# Mutating a helical minibinder against 8-oxo-dGTP diphosphatase

A tyrosine on one strand of the target offers a binder an aromatic ring, a hydroxyl and an accessible piece of backbone, in a site rich in charged residues. The target is an 8-oxo-dGTP diphosphatase from the DPANN group, and the binder is a helical design of 94 residues. Every structure and outcome here comes from computational prediction, with nothing measured at the bench.

Target sequence: MEVKDKKLHYIAITGKIFRHDGRVLIVKRSPNEKNYPNRWILPGGKLTADDYINLKPNSDGLWYNVIEKALRREIKEETNIDIDNIEYLIDMAFIRSDGIPTLIIACTCRLISGEIRLCRELIDYVWVNLEEAKDFDLIEGVYEELELAFSRLKHDPDKNR

Starting binder: SEEQERRKREAFENAKKMKVELKKLREAIAELEKAGETDLRQLKRLAIDAKQLIDYFEETLADPEKASQITEEMVRFLAKLVDAVAKRIKEAQQ

The predicted pose of the binder on its target:
Amino acid sequence: MEVKDKKLHYIAITGKIFRHDGRVLIVKRSPNEKNYPNRWILPGGKLTADDYINLKPNSDGLWYNVIEKALRREIKEETNIDIDNIEYLIDMAFIRSDGIPTLIIACTCRLISGEIRLCRELIDYVWVNLEEAKDFDLIEGVYEELELAFSRLKHDPDKNR
Amino acid sequence: SEEQERRKREAFENAKKMKVELKKLREAIAELEKAGETDLRQLKRLAIDAKQLIDYFEETLADPEKASQITEEMVRFLAKLVDAVAKRIKEAQQ
Repeated sequence: MEVKDKKLHYIAITGKIFRHDGRVLIVKRSPNEKNYPNRWILPGGKLTADDYINLKPNSDGLWYNVIEKALRREIKEETNIDIDNIEYLIDMAFIRSDGIPTLIIACTCRLISGEIRLCRELIDYVWVNLEEAKDFDLIEGVYEELELAFSRLKHDPDKNR
Repeated sequence: SEEQERRKREAFENAKKMKVELKKLREAIAELEKAGETDLRQLKRLAIDAKQLIDYFEETLADPEKASQITEEMVRFLAKLVDAVAKRIKEAQQ
């Protein structure tokens, strides 16, 4: 696969959103979507300059915490819920079919409030633990990401609250 | 320690409030299920979600170790869920 520009990446951010009972949110893409139709994925989306450009930067000319801003926006748009406690879990990269690199920043976070109301690109959702997740047609790698996230929570009692 | 004892007293009071919110939520689910007979996978999902959380928090209340860790945040989360279900019932009745 040819890489068009080695320094430029799309940046996508996904959220493993944990409910108080320890279940995590998965969502099902519409059959009408180009990528992964009818597959179960983690919610999220791309960082865009619109996430920060209309806000006043700090005195040093920088916008801070833009990954969190983007994830909160994407989750609100896709599912109507509010999240907090956004933390980096793992990242990965791939080259798109058009040759543009993408960096995926996978985060964990916690449900704060709101009931699920899905955007039109998503047709279903379920809150699952690891065992329940095995019953769903998750895209490649997502189950392993869930395993990592659940393992991290098991070893950090403050995050199990 | 004094901090640990204060946290235990707070958790006890939060457990009392949690029982109140769980009762409200159980009543709201019964109304939601009556109202949602004609509508939507999402209303059924909301009822399932709420029932799973009731089961979880009732198990938490029944375990003295876990009950000692109930926080005000957990109580507020349940109160907001009760309000969300009530709002969906009102929308479904229109």

In the starting model, binder helix 2 runs past target D124, Y125, R19 and the H20–D21 loop, while helix 3 reaches target H20, L111, S113, E115 and R117. Each variant is built on, and compared with, the parent sequence, meaning the best design so far. All mutations are in the binder.

## 1. Q42Y and L53H

On helix 2, Q42 grazes target I116, R117, L118 and Y125, while L53 rests against target R19 and D21. The variant is expected to be a much weaker binder and is dropped. No reliable complex emerges, so the cost of extra bulk at 42 cannot be separated from that of a polar ring at 53.

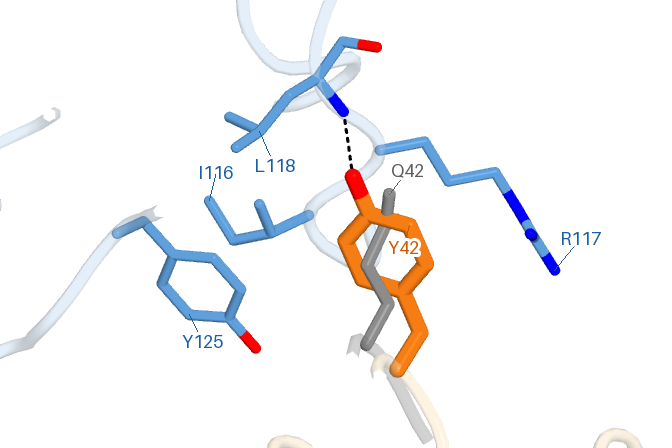
Q42Y near target I116, R117, L118 and Y125, with the old side chain gray, the new one orange and target residues blue. Dashes in these pictures mark polar contacts in a single prediction; the description keeps to bonds found in a majority of the models.

## 2. R7K and L46I

R7 on helix 1 has no lasting target contact, and L46 on helix 2 brushes target E115 and Y125. Predicted binding is essentially unchanged, and the parent sequence stays. K7 remains off the interface and I46 brushes the same residues, as might be expected of conservative swaps at lightly engaged positions.

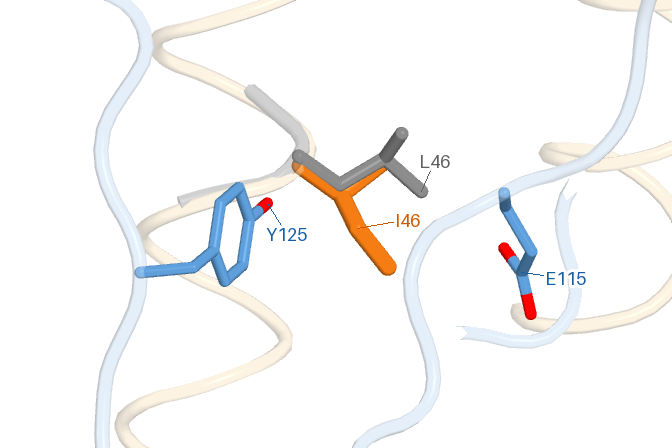
L46I beside target E115 and Y125.

## 3. Y56F and K90E

Y56 on helix 2 lies against target H20 and D21 and hydrogen bonds to the H20 backbone. K90 on helix 3 has no steady partner. This variant is expected to be a stronger binder and becomes the parent sequence. F56 still covers both loop residues, suggesting that the ring matters more than the hydroxyl. E90 stays off the interface but may share the credit.

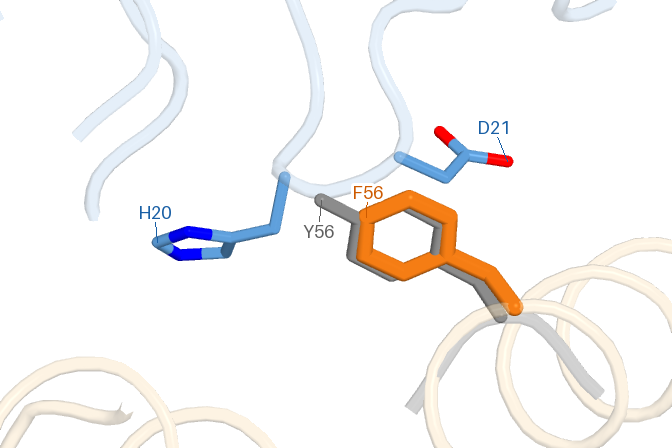
Y56F beside target H20 and D21.

## 4. L53Q and R88Y

L53 contacts target R19 and D21. R88 on helix 3 forms a salt bridge with target E115, close to the like charge of target R117. A much weaker binder is expected, and neither mutation is kept. The binder cannot be placed with confidence, perhaps through loss of nonpolar packing, the salt bridge or both.

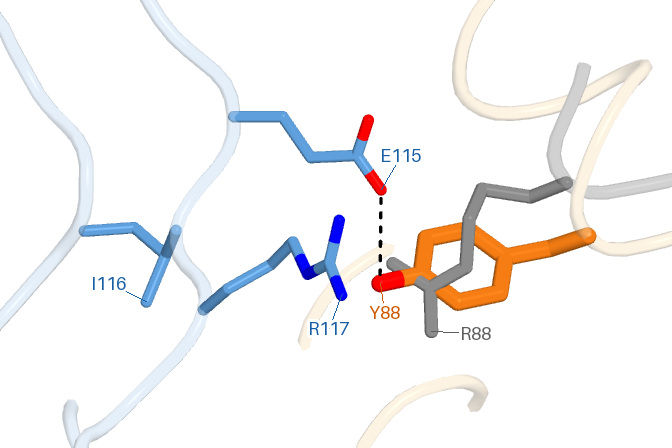
R88Y near target E115, I116 and R117.

## 5. L53F and E73K

L53 leans on target R19 and D21, while E73 on helix 3 touches target H20 and pairs with target R110. The result is expected to be a far weaker binder and is set aside. There is no dependable pose to inspect. Phenylalanine may crowd position 53, and lysine would put a positive charge near R110.

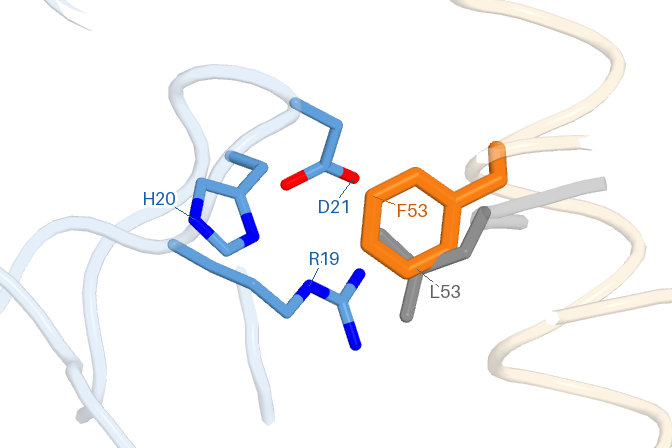
L53F near target R19, H20 and D21.

## 6. Q52W and E73D

Q52 on helix 2 hydrogen bonds to target R19 and lies along target R23. E73 meets target H20 and R110. With the variant expected to be a much weaker binder, the parent sequence stands. The docking is uncertain, but tryptophan lacks glutamine's hydrogen bond acceptor, and the shorter aspartate may not reach R110.

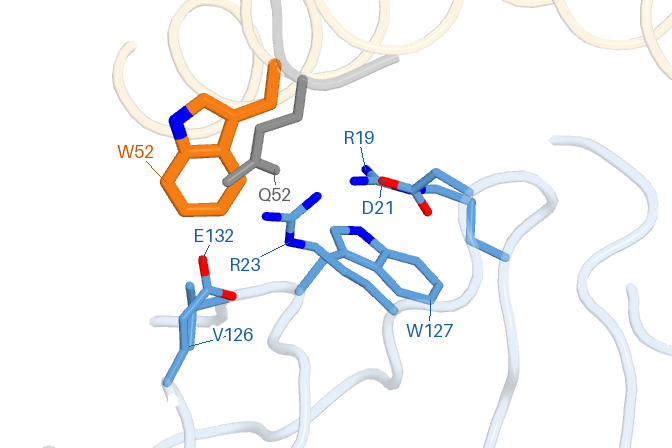
Q52W among target R19, D21, R23 and W127.

## 7. A11V and E73S

A11 on helix 1 has no steady target contact, whereas E73 touches target H20 and bridges to target R110. The pair is expected to give a weaker binder and is discarded. Neither V11 nor S73 engages the target. Losing the glutamate's contacts is the likeliest cause, although valine could also disturb its helix.

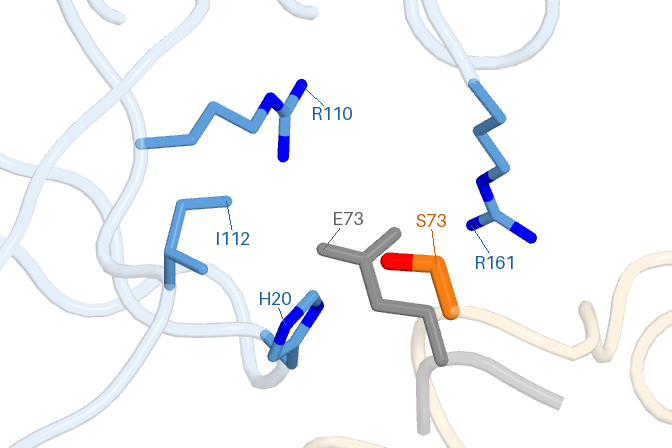
E73S near target H20, R110, I112 and R161.

## 8. D49Q and F56M

D49 on helix 2 forms a salt bridge with target R19 and both touches and hydrogen bonds to target Y125. F56 covers target H20 and D21. The variant is expected to be a far weaker binder and goes no further. No trustworthy complex forms in the model, plausibly because glutamine removes the charge facing R19 and methionine removes a flat packing surface.

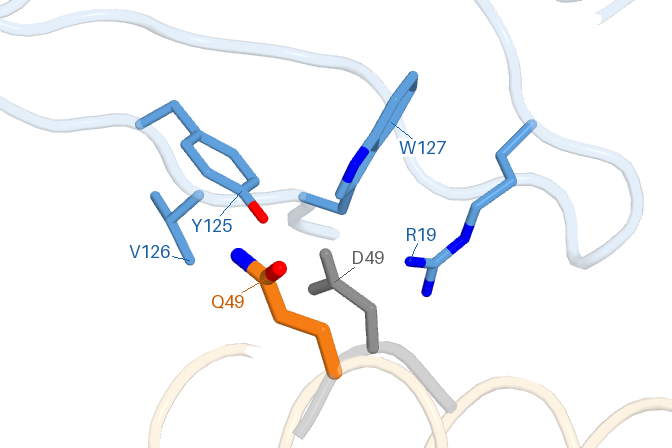
D49Q, with the variant laid onto the parent's pose, near target R19, Y125, V126 and W127.

## 9. F77Q and K80M

On helix 3, F77 sits against target H20 and L111, and K80 just reaches target S113. A weaker binder is expected, so both original residues stay. Q77 keeps the H20 contact and hydrogen bonds to the L111 backbone, M80 settles against S113, and binder M74 meets H20. These gains apparently fail to replace the aromatic ring, though the two mutations are not tested apart.

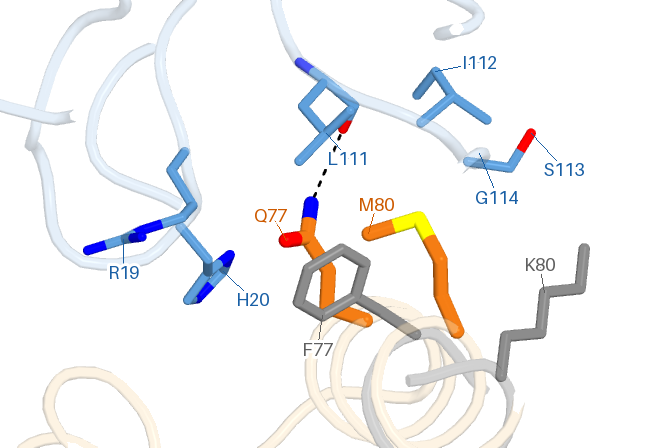
F77Q and K80M near target H20, L111, I112 and S113.

## 10. D49N and F77R

D49 links target R19 and Y125, and F77 spans target H20 and L111. This combination is expected to be a much weaker binder and is rejected. Its placement on the target is unresolved. Asparagine keeps aspartate's shape without its charge, and arginine puts a charge beside nonpolar L111, so either could be responsible.

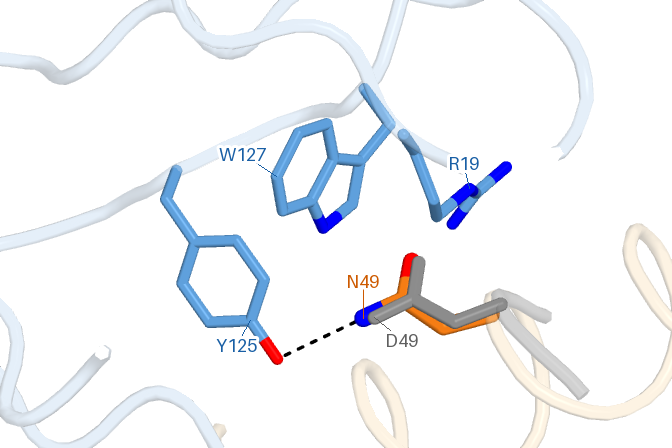
D49N near target R19, Y125 and W127.

## 11. D49G and L53F

One helical turn apart, D49 and L53 both meet target R19, with D49 also reaching target Y125 and L53 target D21. The expectation is a far weaker binder, leaving the parent sequence in place. No credible pose results. Glycine removes the acid and tends to loosen helices, while phenylalanine may again be too bulky.

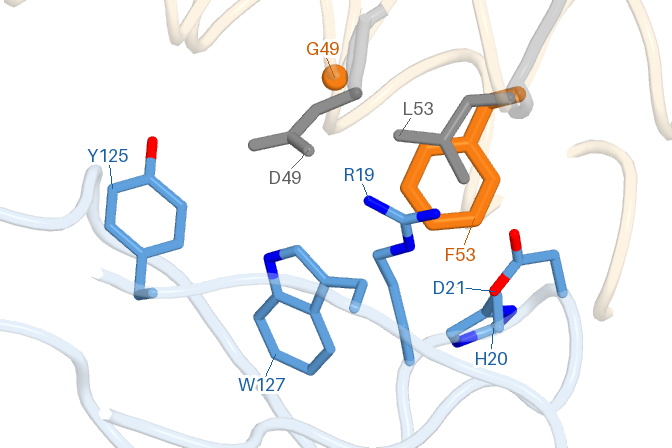
D49G and L53F near target R19, D21 and Y125.

## 12. D49W and Q52W

D49 and Q52 both make polar contacts with target R19, and they touch target Y125 and R23, respectively. The double tryptophan variant is expected to be a much weaker binder and is dropped. The model finds no convincing arrangement, probably because large rings offer R19 neither a negative charge nor an accepting oxygen.

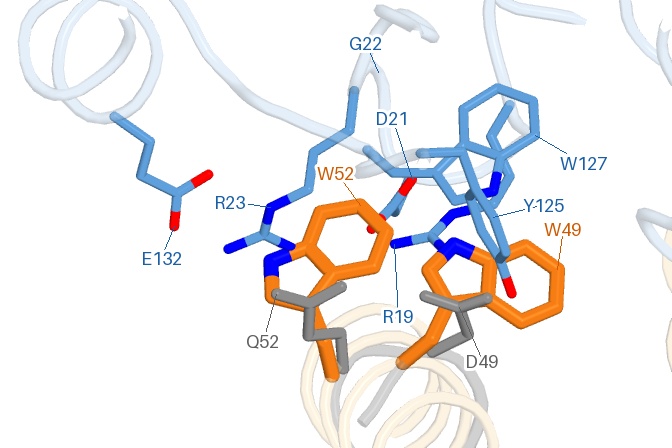
D49W and Q52W, with the variant laid onto the parent's pose, near target R19, R23, Y125 and W127.

## 13. Q52D and E73W

Q52 engages target R19 and R23, and E73 engages target H20 and R110. The variant is expected to be a weaker binder and is not retained. D52 only skims R19 and R23, while W73 lies against target H20 and I112 without the salt bridge. Aspartate seems too short at 52 despite its complementary charge, and the lost pairing with R110 may add to the cost.

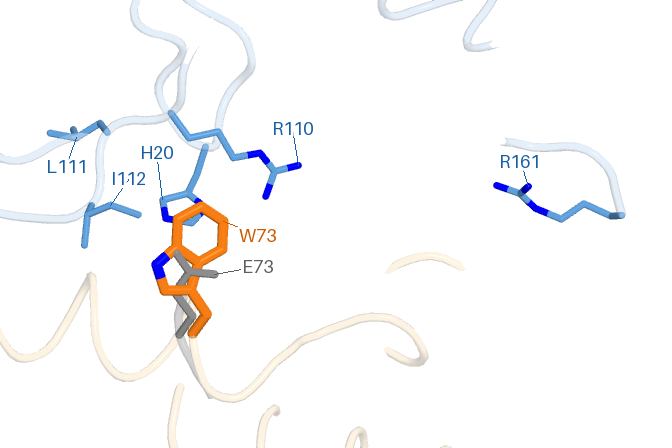
E73W near target H20, R110 and I112.

## 14. A15L and M74D

A15 on helix 1 is off the interface, and M74 on helix 3 only grazes target H20. A much stronger binder is expected, and this becomes the parent sequence. L15 has no steady target contact and D74 still only grazes H20. Elsewhere, the backbone of binder L46 gains a hydrogen bond to target Y125, and binder F77 reaches target S113. The helices may be seated better, but the mutated residues' own contacts do not explain the gain.

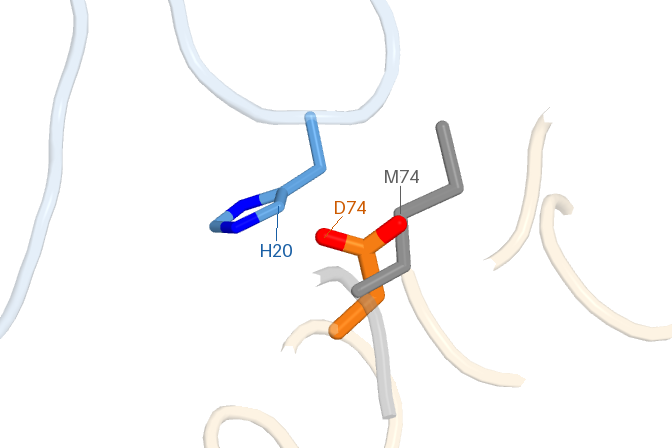
M74D beside target H20.

## 15. A30E and D55E

Neither A30 on helix 1 nor D55 on helix 2 has a persistent target contact. The variant is expected to be a stronger binder, and both mutations pass into the parent sequence. The new glutamates also stay off the interface, so direct contacts leave this result unexplained.

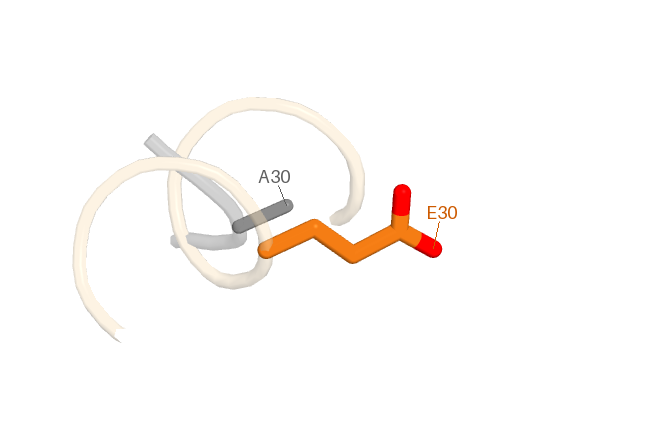
A30E, with no target residue near enough to draw.

## 16. R41K and L46W

R41 on helix 2 forms a salt bridge with target D124, and the L46 backbone hydrogen bonds to target Y125. A comparable binder is expected, so the parent sequence holds. K41 keeps the bridge and adds a hydrogen bond to the target I123 backbone. W46 lies against target E115 and R117 and bonds to the target I116 backbone. Losses may offset these gains: binder Q42 leaves target L118, binder D74 loses the parent's salt bridge to target R161, and binder R88 loses its bond to I116.

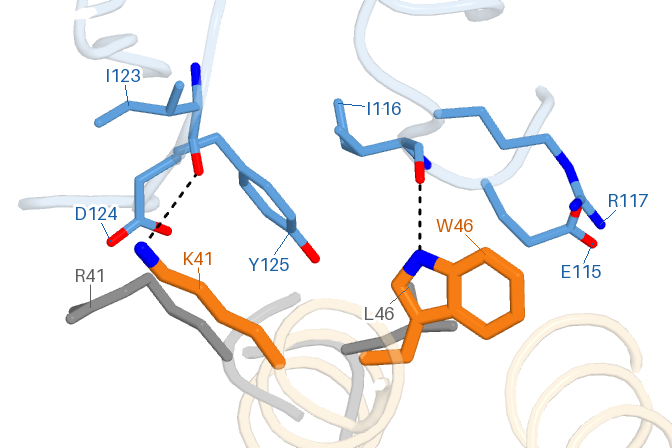
R41K and L46W near target E115, I116, R117, I123 and D124.

## 17. L46T and Q52E

L46 bonds through its backbone to target Y125, and Q52 meets target R19 and R23. This variant is expected to be a much weaker binder and is discarded. T46 touches target E115 and E52 forms a salt bridge with R19. Helix 3 gains some contacts, but binder R41, D49 and D74 lose their packing against target D124, Y125 and H20, respectively. The new charge pair apparently cannot compensate for a shifted interface.

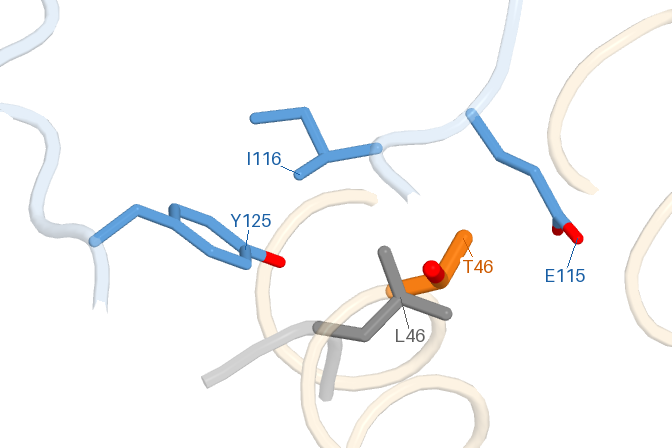
L46T near target E115, I116 and Y125.

## 18. R41W and L53V

R41 pairs with target D124, and L53 rests on target R19 and D21. The outcome is expected to be a weaker binder, and the parent sequence is kept. W41 spreads over target I123, D124 and Y125 without a salt bridge, and V53 reaches only R19. Binder F77 gains contact with R19, but binder Q42, L46 and F57 lose contacts. The missing charge and the shorter side chain at 53 may both contribute.

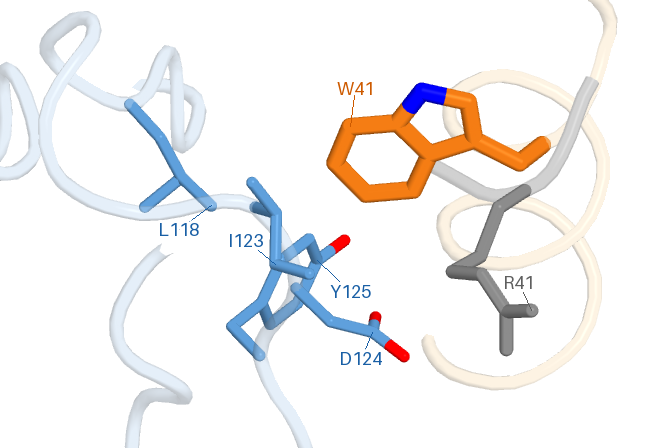
R41W near target L118, I123, D124 and Y125.

## The resulting design

Variant 15 is the best overall, carrying A15L, A30E, D55E, Y56F, M74D and K90E. Its interface is predicted with confidence, and it is expected to be a much stronger binder than the starting design.

Final binder: SEEQERRKREAFENLKKMKVELKKLREAIEELEKAGETDLRQLKRLAIDAKQLIEFFEETLADPEKASQITEEDVRFLAKLVDAVAKRIEEAQQ

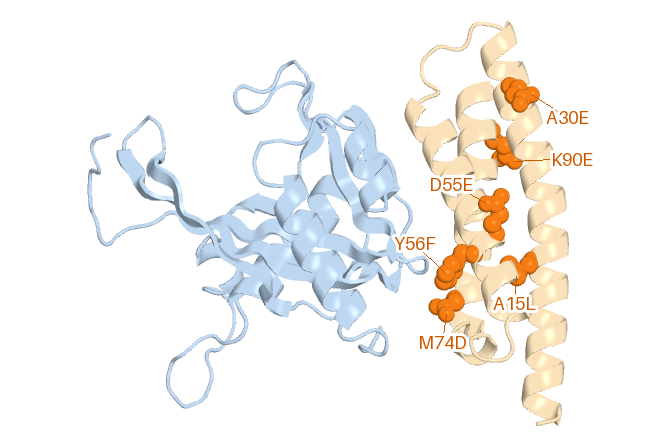
The whole final complex, with the target pale blue, the binder pale orange and side chains that differ from the start as orange spheres.

## What this target wants

The predictions favor a helix 2 that surrounds target R19 with an aspartate at 49, a glutamine at 52 and a leucine at 53. Every variant that alters one of these is expected to be a weaker binder, although each also carries a second mutation. Positive residues at binder 41 and 45 complement target D124, and lysine appears acceptable at 41.

Around target H20, D21 and L111, the favored design places phenylalanines at binder 56, 57 and 77. It also keeps glutamate at 73, where every replacement accompanies a predicted loss, and sets an aspartate at 74 opposite target R161. Binder position 46 appears to tolerate isoleucine or tryptophan.

The predictions argue against removing the charge at 49, putting tryptophan or an acid at 52, changing the size or polarity of 53, and making 77 polar. They favor preserving these central contacts while varying peripheral positions, since a new hydrogen bond or salt bridge may bring no benefit when contacts elsewhere are lost.